# Side-chain replacements in a minibinder against an ORF6N domain-containing protein

The target was an ORF6N domain-containing protein from Citrobacter.

Target sequence: MSNHHVMGTATPKNSNTTHSIAGLPFICFRQQYLIATQDLAQSLKIEPVRIHQNFKRNEKRFKEHRHYFVVTGSELKFLSDQHNGFVSKHTSQMILWTISGALNIAKTVETDEAWLVYEQLSMHLVSELGGRW

Starting binder: SPNLSPEERAELEKDEREGKQEFVELALNGLSLMFKTFKKAGMTDEEYDALQKHLDSVREGHEAAKKDPSLLPKNVADLEKLIAEAKKHL

In silico complex, binder last:
């Protein structure tokens, strides 16, 4: 089977496919389900700037590649070309959040809406695990 | 070089260990919520208490593994058993 925990649920060429996980719009990129800051913010009913603030305030609790990916250069252009409106016109880099990153962000928001997202995403994590990861 | 320095290898092992510990914590939180939905859906108090007791045991193993990383493989194996048990109720 795929090494590197690769799931073949989406191919590089199937870039318009979003996956609704716990009601959140994830994409498949870098062999993981990832969600952009603007979509996560919309799902949590907060402004994107609040996600950036909470990330910076708690930066030591976030690790690149475990909780988020920073996308720049050709990869950013690829995502922009494949997902209209996914990348703002003036963005030189973008953060994409993993499921665990989204969980950590939701935990920092402390609203009823964020708690519901945390609950559904946490239960999804368990129910989609089939044994060894 | 194809070989990691001792310092690079130690950092990689630390990161992997921390990631597994975080996974255990997230899964235990998800299981706790899942067991509450089972109870609301009609699971008996006896069945719920047994699952909760098993979850508490795995959570104790998680806390122990944070203090002694050599316990992490057993903790992960115990978590996987609990997940398999929980899935019988889905």
């Amino acid at each position: 089977m795929s090494n590197h925990h690769v799931m073949g649920t989406a191919t590089p060429k199937n870039s318009n496919t979003t996956h609704s996980i716990a009601g959140l719009p994830f994409i498949c990129f870098r062999q993981q389900y990832l969600i952009a800051t603007q979509d996560l913010a919309q799902s949590l009913k907060i402004e994107p700037v609040r996600i950036h603030q909470n990330f910076k305030r708690n930066e030591k609790r976030f690790k690149e590649h475990r909780h988020y990916f920073v996308v720049t250069g050709s990869e950013l252009k690829f995502l922009s070309d494949q997902h209209n409106g996914f990348v703002s016109k003036h963005t030189s880099q973008m953060i994409l959040w993993t499921i665990s990153g989204a969980l950590n962000i939701a935990k920092t928001v402390e609203t009823d809406e964020a708690w519901l997202v945390y609950e559904q995403l946490s239960m999804h994590l368990v129910s989609e695990l089939g044994g060894r990861w | 070089s194809p070989n990691l320095s001792p310092e690079e290898r130690a950092e990689l092992e630390k990161d992997e260990r921390e990631g597994k510990q975080e996974f255990v914590e997230l899964a235990l939180n998800g299981l706790s919520l899942m067991f509450k939905t089972f109870k609301k859906a009609g699971m008996t108090d006896e069945e719920y208490d047994a699952l909760q007791k098993h979850l508490d045991s795995v959570r104790e193993g998680h806390e122990a593994a944070k203090k002694d990383p050599s316990l992490l493989p057993k903790n992960v194996a115990d978590l996987e058993k609990l997940i398999a048990e929980a899935k019988k109720h889905l």

Every structure and effect described here was a model's prediction, and none was tested by experiment.

## G19D/L33T/I83L

The G19D/L33T/I83L variant was predicted to bind less tightly than the starting design. In the binder's first helix, D19 made a salt bridge to target R66, while T33 still met target E119 and M123, though threonine offers less nonpolar surface than leucine. In the third helix, I83 had rested against target V126 and L129, whereas L83 only grazed the target. Poorer hydrophobic contact may have outweighed the new charge pair, and we kept the starting design.

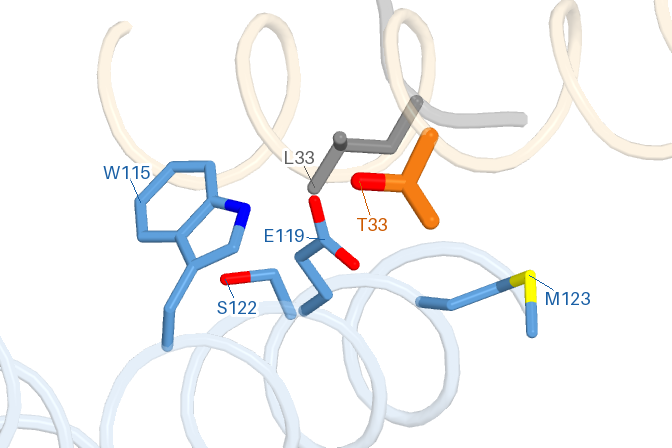
L33T beside target W115, E119, S122 and M123, with the old side chain gray, the new one orange and target residues blue. Each close-up shows one of several predicted models, with close polar atoms joined by dashes; only those that persist from model to model count as bonds in the text.

## F23W/K87D/L90Q

The F23W/K87D/L90Q change was neutral for predicted binding. Binder F23, in the first helix, had lain against target L129 and W133, and the larger tryptophan met L125 and W133 instead. D87 gave up the lysine's contact with target S127, which Q90, like the leucine before it, only brushed. We carried none of these forward.

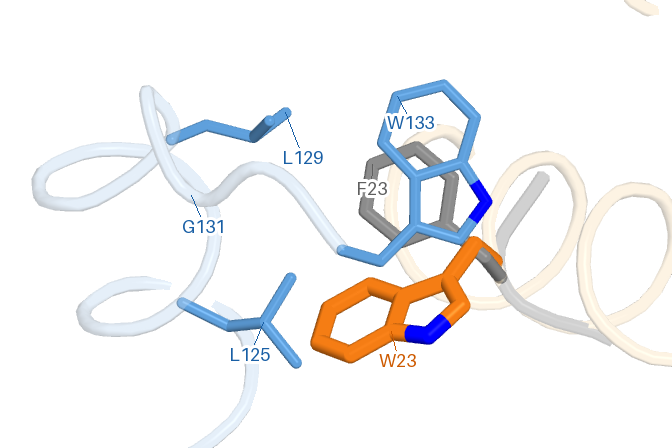
F23W with target L125, L129, G131 and W133.

## E22Q

As for E22Q, the binder ended up with far worse predicted binding, and the model could no longer place it reliably. E22, in the binder's first helix, had lain against target H67 and hydrogen-bonded to H67 and N104. Glutamine is nearly the same shape, but loses the charge and turns an acceptor oxygen into a donor group. This polar site therefore seemed to need the carboxylate itself.

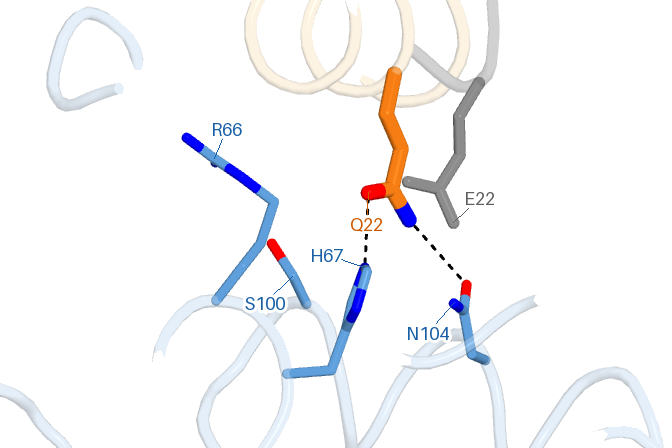
E22Q with target R66, H67, S100 and N104.

## E18D

The complex with the E18D variant was predicted to be about as tight as with the starting design. Binder E18 had formed a salt bridge with target K63, in a loop, while the shorter aspartate only skimmed target R66. That bridge appeared dispensable, but with nothing gained, E18 stayed.

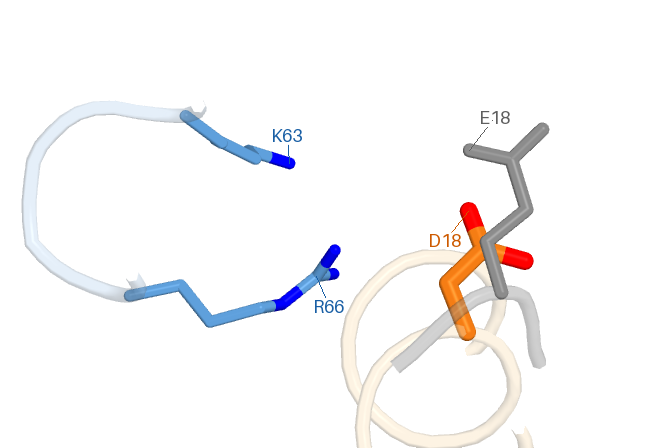
E18D with target K63 and R66.

## E11D/E22V

The E11D/E22V change hurt predicted binding severely and left no dependable model of the complex. Binder E11 had made no lasting contact, whereas valine at 22 could not supply the hydrogen bonds to target H67 and N104. After E22Q, position 22 was the likelier cause.

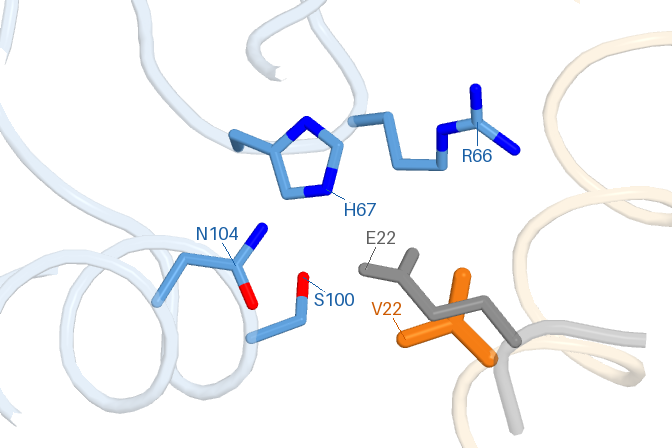
E22V with target R66, H67, S100 and N104.

## G19E

With G19E, the binder was expected to bind about as well as before. Glycine had scarcely reached target R66, and glutamate lay along it. Binder E22 gained a salt bridge to that arginine, while binder D15 lost a backbone hydrogen bond to it. These shifts may have cancelled, and the starting design remained the best design so far.

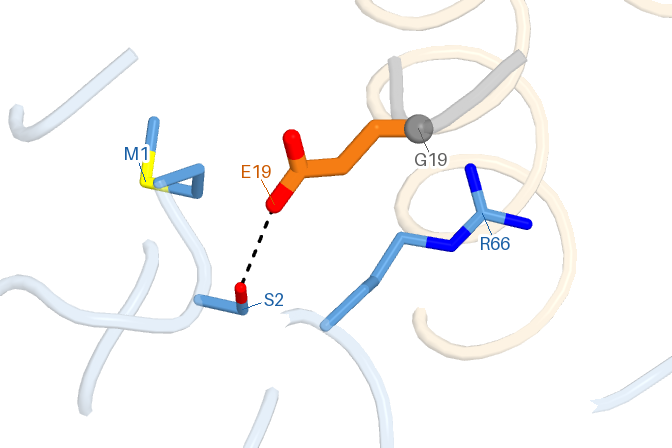
G19E with target M1, S2 and R66.

## A27I

The A27I variant was predicted to bind the target more tightly than the starting design. Alanine, in the binder's first helix, had only grazed target V126, but isoleucine reached L125, V126 and L129, where a target helix runs into a loop. Neighbouring contacts shifted too: binder E22, for instance, lost its hydrogen bond to target N104 and paired with R66. The gain most plausibly came from covering a hydrophobic patch that alanine was too small to reach. This became the best design so far.

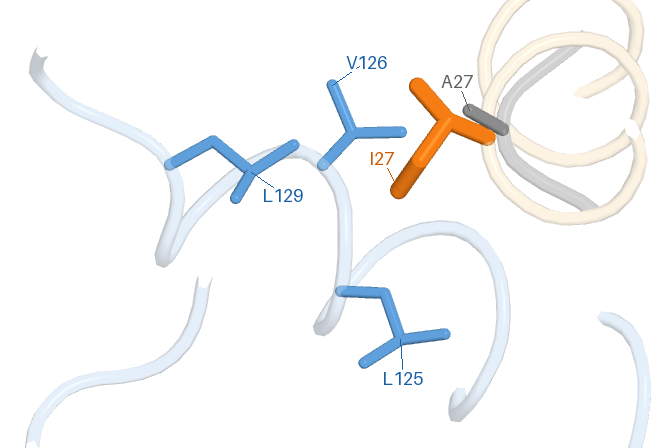
A27I with target L125, V126 and L129.

## E18F/E22M/V76A

The E18F/E22M/V76A change greatly weakened predicted binding, and the binder's position became uncertain. Binder E18 had been marginal, but V76 had touched target W133, and E22 had bonded to target R66 and H67. Methionine has no charge to offer there, so losing E22 was again a reasonable suspect, although trimming V76 could have contributed.

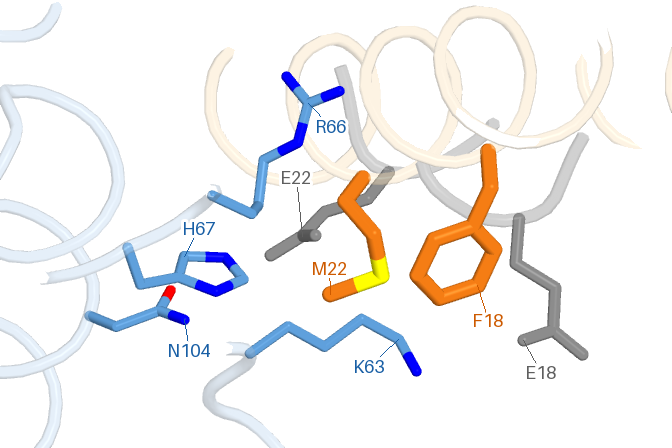
E22M and E18F with target K63, R66, H67 and N104.

## D15E/N29R/L90Y

As for D15E/N29R/L90Y, predicted binding ended up far worse. Binder D15 had formed salt bridges with target K63 and R66; the longer glutamate kept the K63 bridge and a backbone hydrogen bond to R66, but lost the R66 bridge. Binder N29 had brushed target Y118, and arginine brought a positive charge near target K107. Y90 made no steady contact. Repulsion and the missing bridge were both plausible costs, and we stayed with the A27I design.

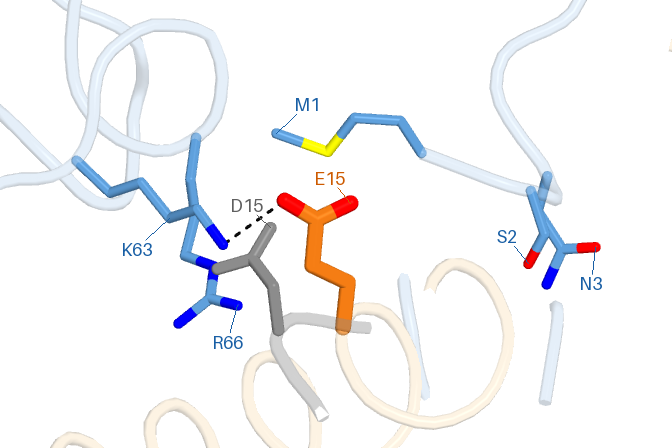
D15E with target M1, S2, N3, K63 and R66.

## D15I/G19D/N29Q

The complex with the D15I/G19D/N29Q variant was predicted to be far weaker than with the best design so far, and its arrangement could not be trusted. Binder G19 and N29 had made only light contact, while isoleucine at 15 removed the acid that paired with target K63 and R66. That pointed toward D15, although no variant changed it alone.

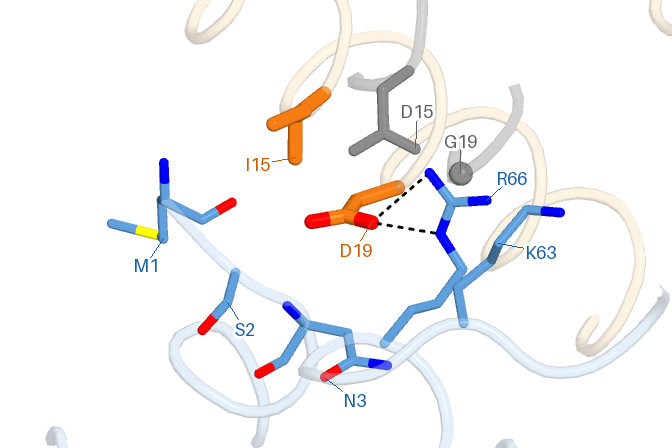
D15I and G19D with target M1, S2, N3, K63 and R66.

## L26F/L33F/E80D

The L26F/L33F/E80D change helped predicted binding. In the binder's first helix, F26 kept the leucine's contacts with target S100 and L103 and added L125. F33 met the same target residues as L33 had, W115, Y118, E119 and M123, now with a broad aromatic face. In the third helix, D80 stayed against target W133 and gained a hydrogen bond to it. Fuller packing and that bond could each have helped, and all three replacements joined I27 in the best design so far.

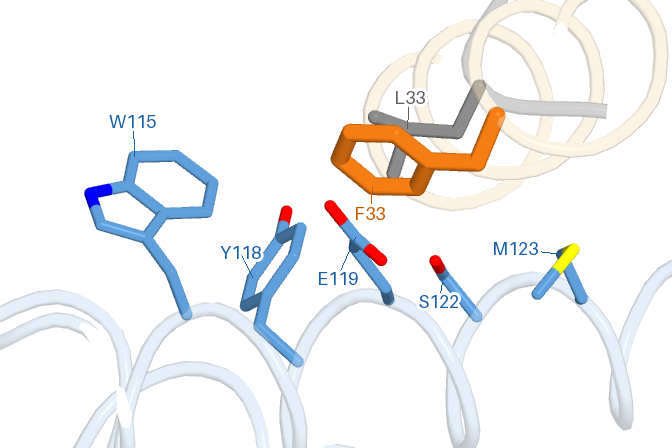
L33F with target W115, Y118, E119, S122 and M123.

## E18M/N29Y

With E18M/N29Y, the binder was expected to bind about as well as before. Binder M18 lost the glutamate's faint contact with target R66. Binder N29 had by now been hydrogen-bonding to target Y118, and tyrosine exchanged that bond for contact with both W115 and Y118. The trade appeared even, and neither replacement was kept.

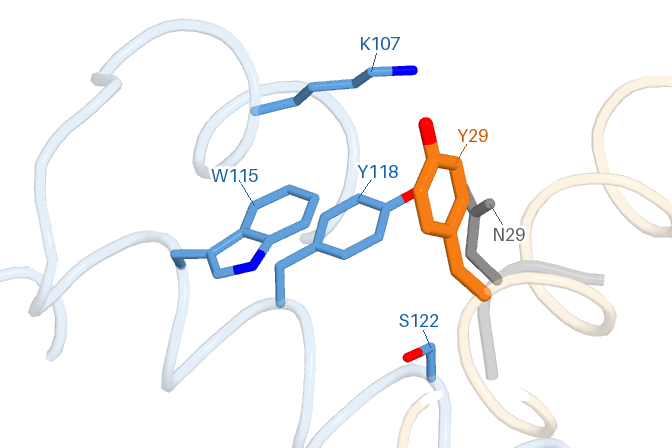
N29Y with target K107, W115, Y118 and S122.

## E11Y/F33K/L79M

The E11Y/F33K/L79M variant was predicted to bind far less tightly than the best design so far. Binder position 11 still had no stable contact, and M79 touched target W133 as leucine had. The clearest difference was at binder position 33, where lysine remained beside target E119 and M123 but lost W115 and Y118. A flexible, charged chain was probably a poor substitute for a ring on this partly aromatic surface, even with an acid nearby.

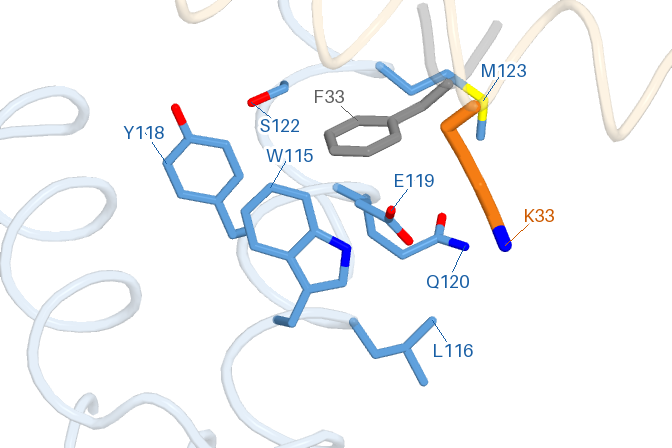
F33K with target W115, L116, Y118, E119, Q120, S122 and M123.

## G30W

The G30W change hurt predicted binding badly, and no credible bound arrangement emerged. Binder G30 had faced target S122, M123 and V126 with only slight contact. That might have looked like room to fill, but glycine probably allowed the two helices to approach closely, leaving no space for tryptophan.

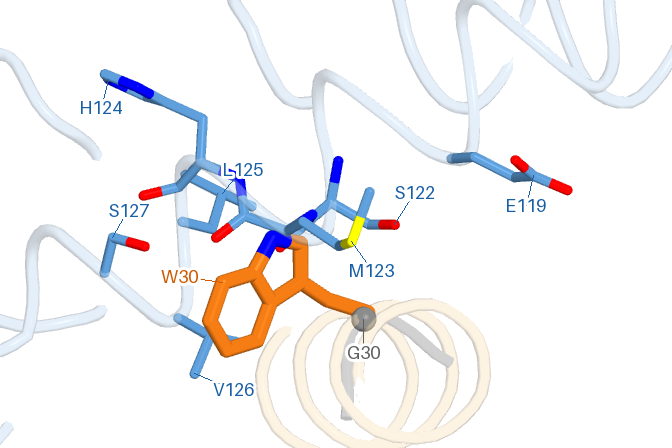
G30W laid onto the earlier design's pose, with target E119, S122, M123, H124, L125, V126 and S127.

## E18D/N29Y

As for E18D/N29Y, the binder ended up with about the same predicted binding. Binder D18 skimmed target R66 just as glutamate had, and Y29 again gave up a hydrogen bond while lying against target W115 and Y118. This agreed with the earlier N29Y variant, and we kept E18 and N29.

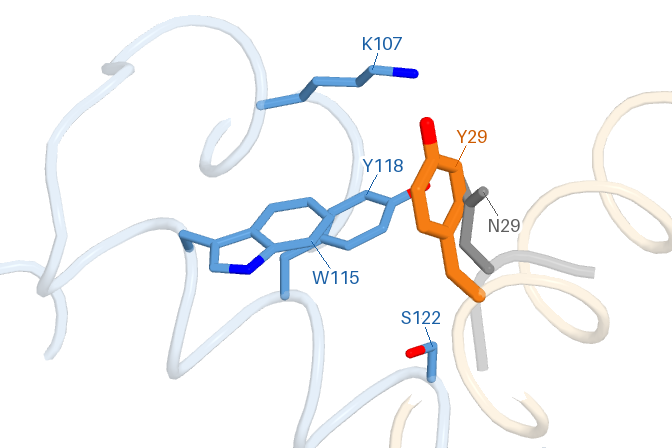
N29Y with target K107, W115, Y118 and S122.

## E22Y/K87I

The complex with the E22Y/K87I variant was predicted to be far weaker than with the best design so far, and the binder had no reliable placement. Tyrosine displaced the binder carboxylate that bonded to target H67 and N104. Isoleucine could not reproduce the hydrogen bonds from binder K87 to the backbone of target V126 and S127. Since K87 had been replaced in a neutral variant earlier, E22 was the stronger suspect.

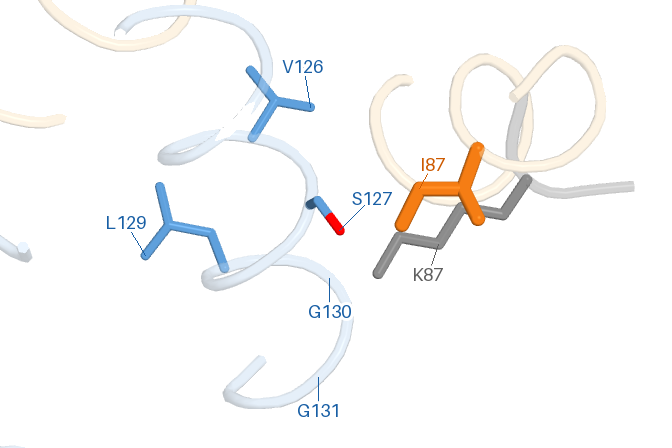
K87I with target V126, S127, L129, G130 and G131.

## I27L/T37R

The I27L/T37R change helped predicted binding. Binder L27 kept the isoleucine's contacts with target L125, V126 and L129 and also reached W133. Further along the same helix, T37 had only brushed target M123, whereas arginine lay against it and formed a salt bridge with target E119. Its long chain seemed suited to crossing a nonpolar residue and ending at an acid. Either replacement might have supplied the gain, and both entered the best design so far.

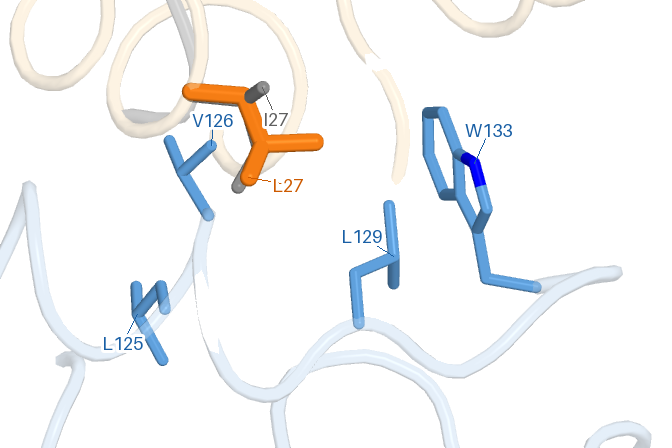
I27L with target L125, V126, L129 and W133.

## E18W

With E18W, the binder was expected to bind about as well as before. Binder E18 had hardly reached target R66, while tryptophan spread across target R61, K63, R66 and H67. The added contact did not explain the unchanged outcome, though burying charged groups may have offset any benefit. We kept the glutamate.

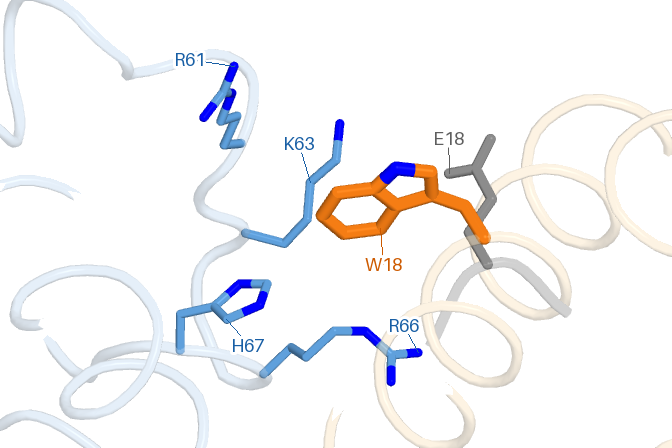
E18W with target R61, K63, R66 and H67.

## The final design

The best design overall carried L26F/A27L/L33F/T37R/E80D. It was predicted to bind far better than the starting design, with a confidently modelled interface.

Final binder: SPNLSPEERAELEKDEREGKQEFVEFLLNGLSFMFKRFKKAGMTDEEYDALQKHLDSVREGHEAAKKDPSLLPKNVADLDKLIAEAKKHL

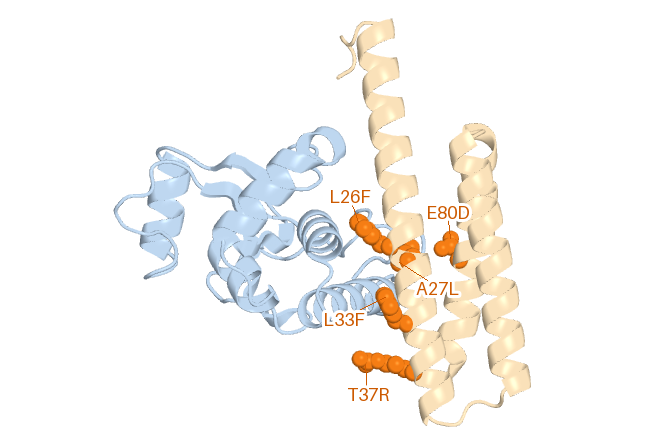
The whole final complex, with the target pale blue, the binder pale orange and side chains that differ from the start as orange spheres.

## What the predictions favored

The predictions favored a binder whose first helix combined acidic anchors with a well-filled hydrophobic face. The clearest anchor was binder E22, beside target H67 and N104: every variant that replaced it, even with glutamine alone, lost its reliable placement. Binder D15, paired with target K63 and R66, also looked worth preserving, though it was only changed alongside other residues.

On the hydrophobic face, the models favored isoleucine or leucine at binder position 27, against target L125, V126 and L129, with an aromatic residue at 23 beside W133. The final design added phenylalanines at 26, against target L103 and L125, and at 33, against Y118 and M123. Binder R37 paired with target E119, and the third helix flanked W133 with V76, L79 and D80. The new residues at 26, 33, 37 and 80 arrived in combinations, so their separate contributions remained unresolved.

The predictions argued against bulk at binder position 30, where glycine sat close to the target helix. More tentatively, they disfavored threonine or lysine at 33 and a positive charge at 29, near target K107. Binder position 18 accepted very different side chains without benefit, so extra contact there was not enough to improve predicted binding.